User: How can a binder cover a greasy patch of helix while satisfying the charges around it? That is the problem posed by this site on the bacterial sulfur reduction protein DsrE.

Target: MKLAVILTKPPYGDVQAAEALRHSLGAVGDEIDLTMVLVDGGVLLSRKGQSQGETGYTNLGETLKDVVDMGGEVFADKTSLKECGLDVDDLIEGVQVVNGYDISERVRDADKTMIF

Starting minibinder, 63 residues: QNGFSVSDYFEMIKFVIKRIKRAIKKYKKSGEKDKEKFKKFIRRAIRIIKRYAKRAIKALKSQ

Advisor: It needs nonpolar side chains bordered by complementary charges. All structures and outcomes here are computed predictions, not measurements.

The binder's loop residue F4 sits among target A18, L21, R22, L60 and T63, while its two helices cover target L25 and M70. Binder D8 and E11 pair with target R22, and several basic side chains meet target D30, E31, E62, D66 and D69.

User: The first trial is R19L in helix 1. Binder R19 lies against target M70 and hydrogen-bonds to its backbone. Is predicted binding stronger, weaker or unchanged?

Advisor: Weaker in the prediction, so R19 stays. Leucine touches target V28, G29 and M70, but its side chain cannot donate a hydrogen bond, which may explain the loss.

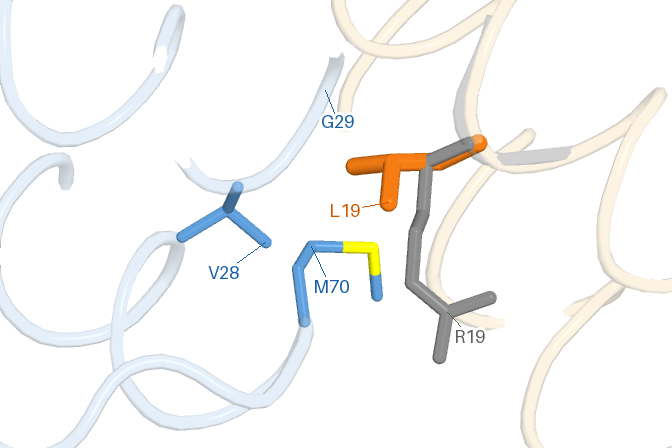
R19L with target V28, G29 and M70, showing the old side chain in gray, the new one in orange and target residues in blue. In every panel, a dashed line is a polar contact in that particular model; a bond that most other predictions lack is treated as absent in the text.

User: Evaluate E11K, replacing a helix 1 glutamate salt-bridged to target R22: a better, worse or equivalent predicted binder?

Advisor: Equivalent as modelled, and E11 stays. Lysine puts a positive charge near target R22, but binder R19 gains a salt bridge to target E31, perhaps compensating.

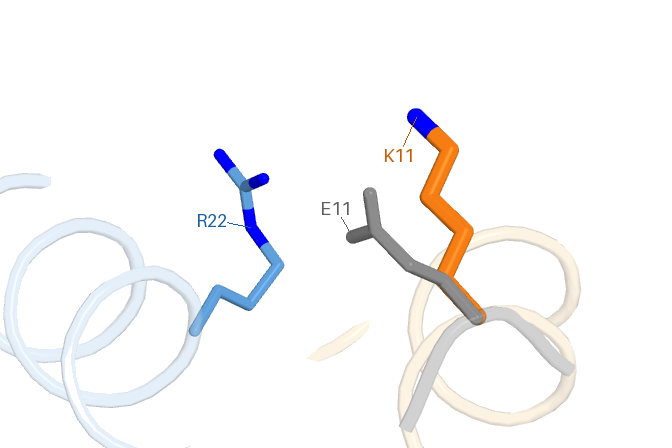
E11K beside target R22.

User: Binder loop residue N2 grazes target G13, D14 and G56, while R55 in helix 2 hydrogen-bonds to target N59 and pairs with E62. Is N2D with R55N a downgrade from the best design so far?

Advisor: No, a predicted lateral move, and the pair is not kept. D2 only brushes the target, and N55 makes no lasting contact, suggesting that the arginine's interactions are dispensable.

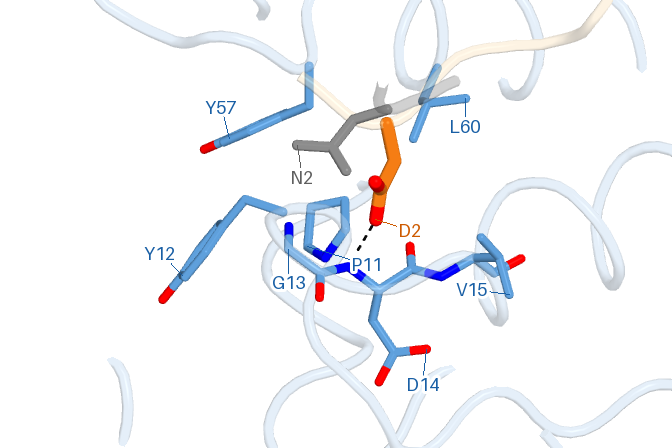
N2D with target P11, Y12, G13, D14, V15, Y57 and L60.

User: The binder's own R22, in helix 1, pairs with target E31 and hydrogen-bonds to the backbone of target V28 and G29. Where does R22K fall: stronger, weaker or unchanged predicted binding?

Advisor: Stronger as computed, making this the best design so far. K22 rests against target D30 and E31, while binder R19 trades its backbone hydrogen bond for a salt bridge to target E31. The smaller lysine may give R19 room, although that bridge also appears with E11K without a net gain.

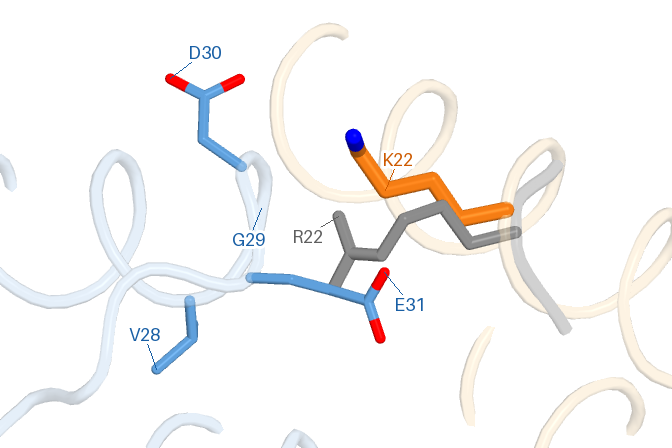
Binder R22K with target V28, G29, D30 and E31.

User: Binder R43, in helix 2, has no consistent target contact. Is R43E better, worse or equivalent?

Advisor: Predicted to be equivalent, so R43 remains. Glutamate finds no partner on the target either, which probably explains why the charge reversal is tolerated.

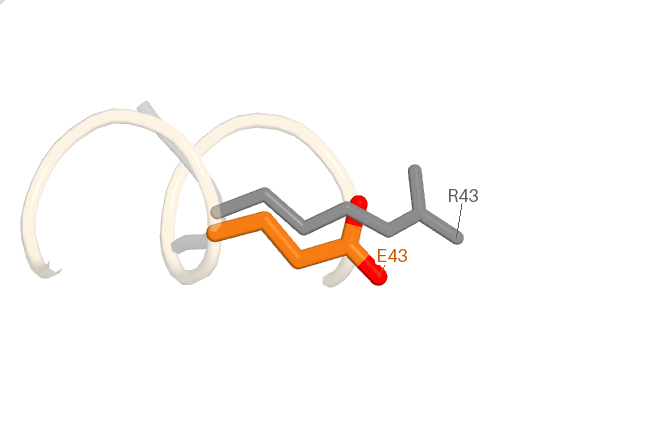
R43E, with no target residue close enough to draw.

User: Binder Y9, in helix 1, only skims target N59. Should Y9S count as a downgrade?

Advisor: Yes, a large predicted downgrade, and Y9 stays. Serine makes no steady contact, and binder F4 and D8 lose some packing, including against target R22. Tyrosine's own light contact cannot explain this; its ring may brace the binder around F4.

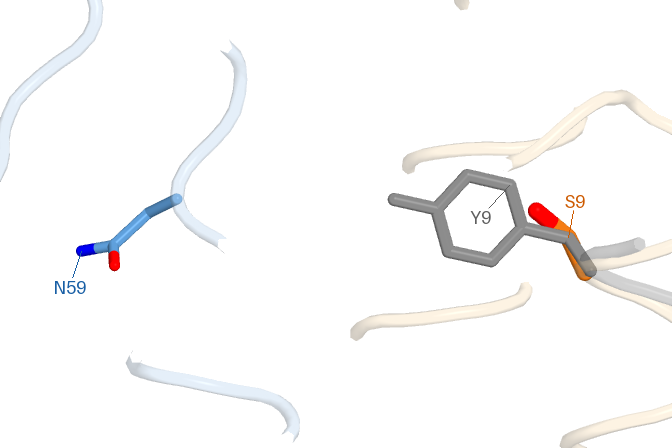
Y9S near target N59.

User: Binder D8 in helix 1 pairs with target R22, and Y52 in helix 2 touches target L25 and hydrogen-bonds to D66. Does D8R with Y52T strengthen predicted binding, weaken it or leave it unchanged?

Advisor: Predicted binding is far weaker, and neither is kept. The binder has no reliable placement. Arginine could repel target R22, and threonine is probably too short to replace tyrosine's contacts, but their effects cannot be separated.

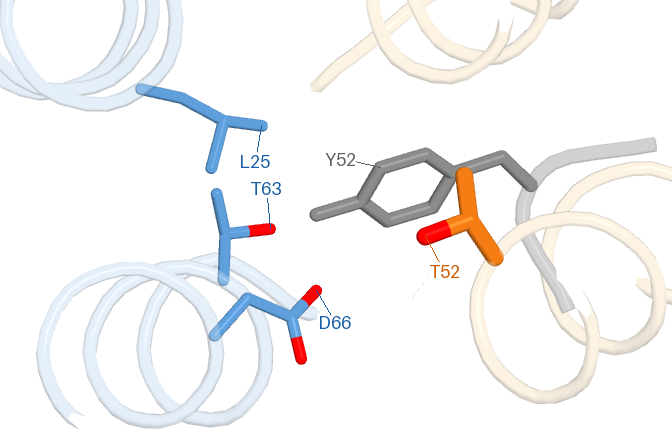
Y52T with target L25, T63 and D66.

User: Evaluate F4W, enlarging the loop's ring that sits among target A18, L21, R22, L60 and T63. Better, worse or equivalent?

Advisor: Far worse in the prediction, so F4 stays. The bound arrangement becomes uncertain. Tryptophan is also aromatic, but may be too bulky for this pocket.

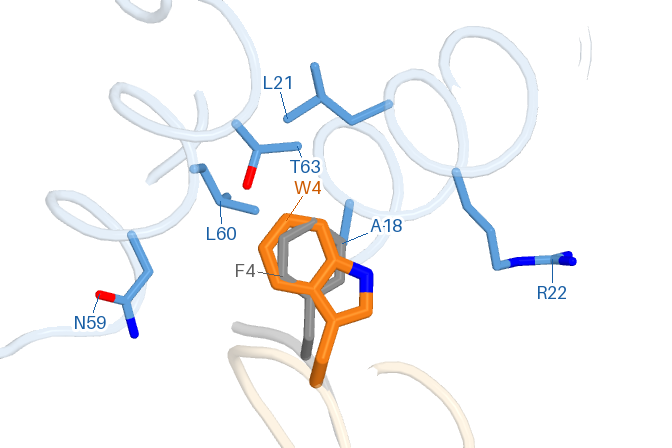
F4W with target A18, L21, R22, N59, L60 and T63.

User: Binder R19 now touches target G29 and M70 and pairs with E31, while R51 in helix 2 pairs with target D66. Is R19N with R51H a downgrade?

Advisor: Yes, a steep one as modelled, and both arginines remain. No dependable pose emerges. Shorter, largely neutral side chains would plausibly forfeit both salt bridges, though neither replacement can be blamed alone.

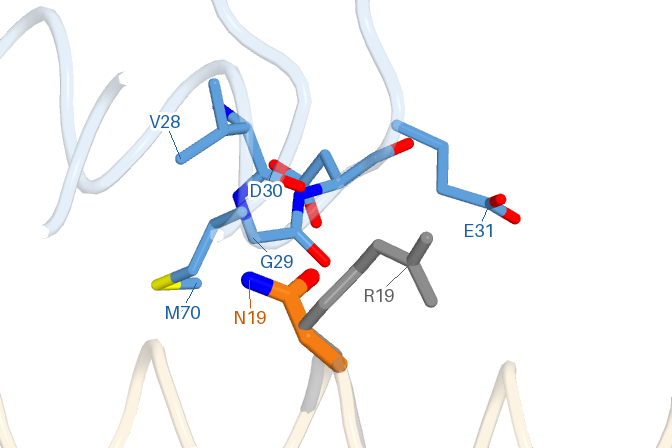
R19N, with the variant laid onto the earlier design's pose, beside target V28, G29, D30, E31 and M70.

User: Binder V16, in helix 1, rests on target M70. Would you class V16D as a stronger, weaker or unchanged predicted binder?

Advisor: A much weaker predicted binder, so valine stays. The complex is too uncertain to read contacts from. Burying a carboxylate against methionine would likely strip away its water without supplying a partner charge.

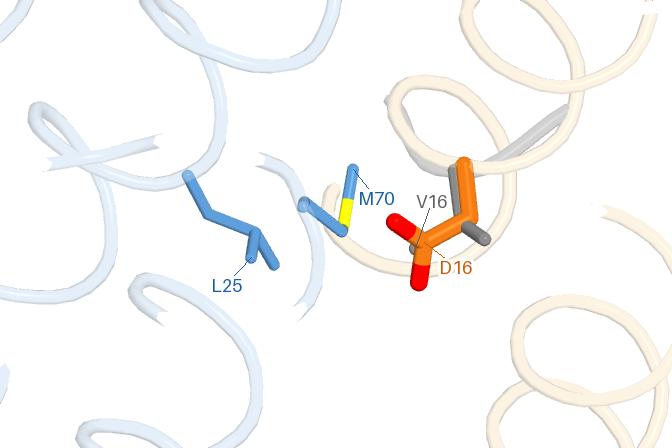
V16D, with the variant overlaid on the earlier design's pose, beside target L25 and M70.

User: F4K replaces the binder's pocket ring, and R55H the arginine reaching target N59 and E62. Together, are they better, worse or equivalent?

Advisor: Far worse as computed, and both are dropped. The binder cannot be placed with confidence. A charge in a mostly nonpolar pocket beside target R22 is a plausible cause, but this trial does not isolate it.

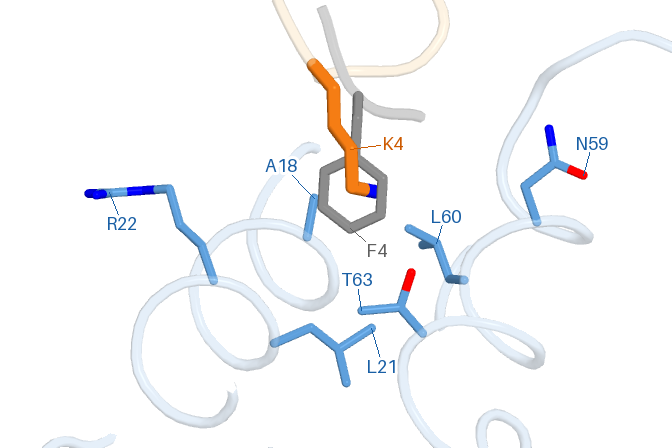
F4K with target A18, L21, R22, N59, L60 and T63.

User: Binder N2 lightly brushes the target around G13 and G56, and R44 in helix 2 leans on target D69. Is N2D with R44K a step down?

Advisor: No, a predicted upgrade, and both join R22K in the best design so far. D2 settles against target G56 and hydrogen-bonds to N59, while K44 forms a salt bridge with target D69. Either or both could account for the gain.

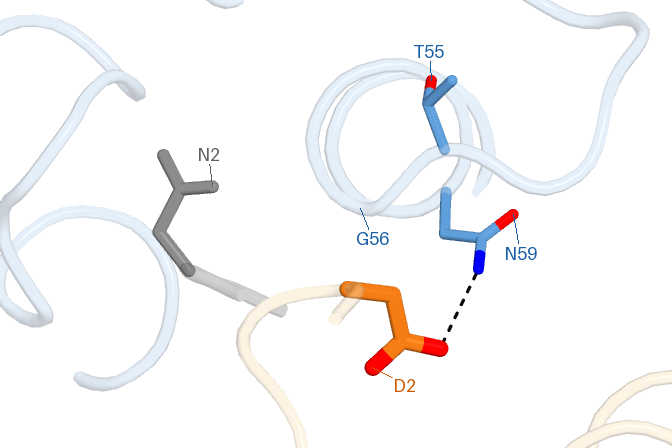
N2D, with the old binder laid onto the new pose, beside target T55, G56 and N59.

User: R19T replaces the arginine spanning target G29, E31 and M70, and K58N a helix 2 lysine paired with target E54. With both, is predicted binding stronger, weaker or unchanged?

Advisor: Weaker as modelled, so neither carries forward. T19 touches target V28 and M70, but N58 has no stable contact. Both positions lose their salt bridges, and binder K26 loses its bridge to target E31. Poorer charge pairing is the likely cost.

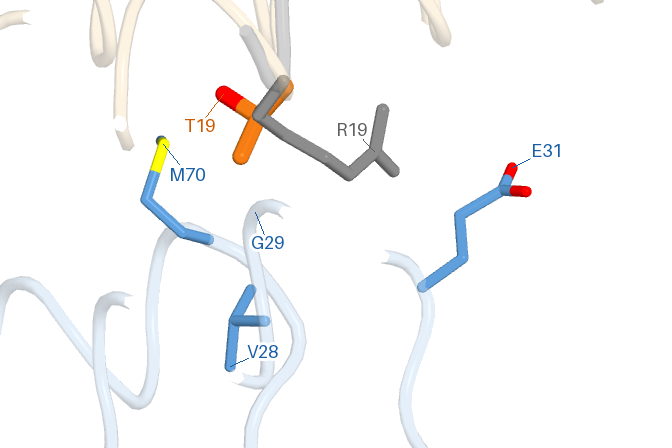
R19T with target V28, G29, E31 and M70.

User: Binder G3 in the loop just reaches target A18, and F10 in helix 1 has no regular target contact. How does G3P with F10I rate: better, worse or equivalent?

Advisor: Better in the prediction, and this becomes the best design so far. P3 nestles against target G56 and L60, D2 gives up some packing, and I10 stays off the interface. Proline may also stiffen the loop, though isoleucine could contribute from within the binder.

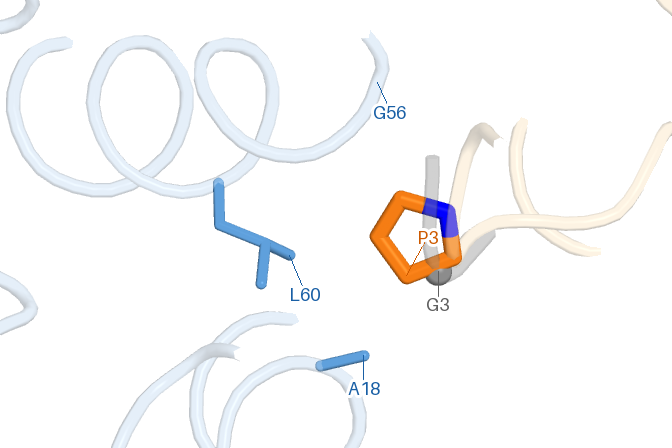
G3P with target A18, G56 and L60.

User: Binder Y9 grazes target N59, and binder R51 pairs with target D66. Should Y9Q with R51K be considered a downgrade?

Advisor: Yes, a large predicted one, and the pair is discarded. K51 keeps the salt bridge, and Q9 brushes target T58. The binder's loop gains contacts with that threonine while F4 loses target R22, suggesting that the loop slips.

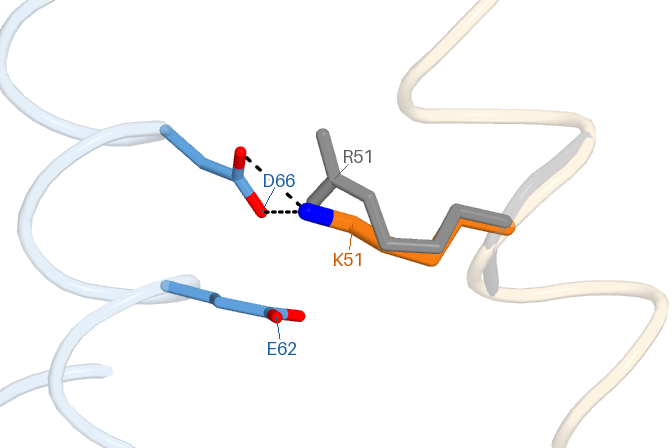
R51K, from the paired replacement, with target E62 and D66.

User: Take R51K alone, again replacing the arginine paired with target D66. Stronger, weaker or unchanged predicted binding?

Advisor: Essentially unchanged as computed, so R51 stays. Lysine bridges to target E62 and D66, so either positive side chain seems to serve. This points to Y9Q in the previous trial and, together with Y9S, suggests a structural role for tyrosine.

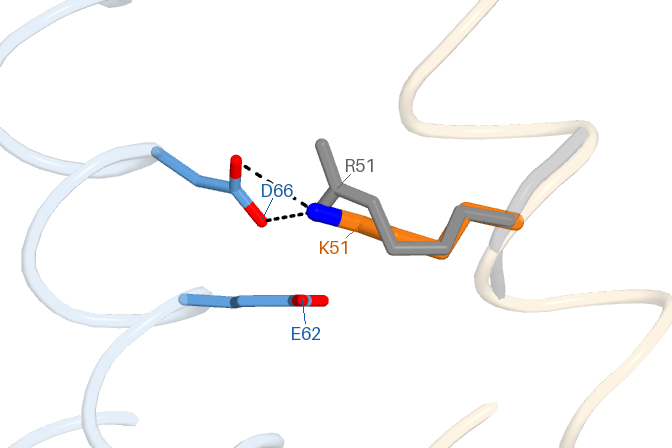
R51K alone with target E62 and D66.

User: Evaluate R55N alone, replacing the arginine that hydrogen-bonds to target N59 and pairs with E62. Better, worse or equivalent?

Advisor: Equivalent in the prediction, and R55 remains. N55 scarcely reaches target N59, but binder R51 picks up the salt bridge to target E62, possibly covering the loss.

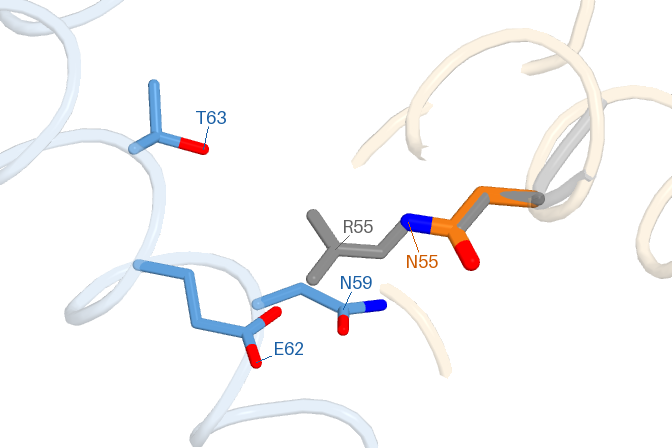
R55N with target N59, E62 and T63.

User: Which design is best overall?

Advisor: The one carrying N2D, G3P, F10I, R22K and R44K. Its predicted binding is far better than the starting design's, and its interface is modelled with confidence.

Final design: QDPFSVSDYIEMIKFVIKRIKKAIKKYKKSGEKDKEKFKKFIRKAIRIIKRYAKRAIKALKSQ

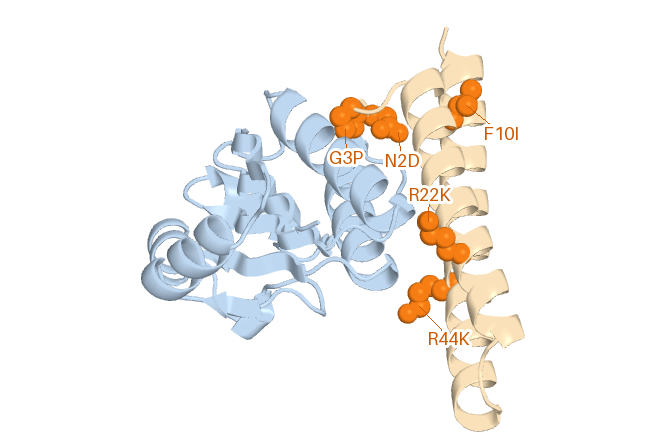
The whole final complex, with the target pale blue, the binder pale orange and side chains that differ from the start as orange spheres.

User: What does this target want from a binder?

Advisor: The predictions favor a well-fitted nonpolar center: binder F4 in the pocket around target L21 and L60, binder M12, F15 and Y52 over target L25, and binder V16 and F41 on target M70. They also favor tyrosine at binder position 9, despite its slight contact.

Around that center, they favor complementary charges. Binder D8 faces target R22, binder K18, R19, K22 and K26 line target D30 and E31, and binder K44 and R51 meet target D69 and D66. On the binder, arginine fares best among the residues tried at 19, lysine beats arginine at 22, and either serves at 51. Binder D2 and P3 add loop contacts, though each is favored only as part of a pair.

Binder positions 11, 43 and 55 tolerate the replacements tried. The predictions argue against a larger ring or, probably, a charge at 4, a smaller polar residue at 9, an acid at 16, and a short neutral side chain at 19.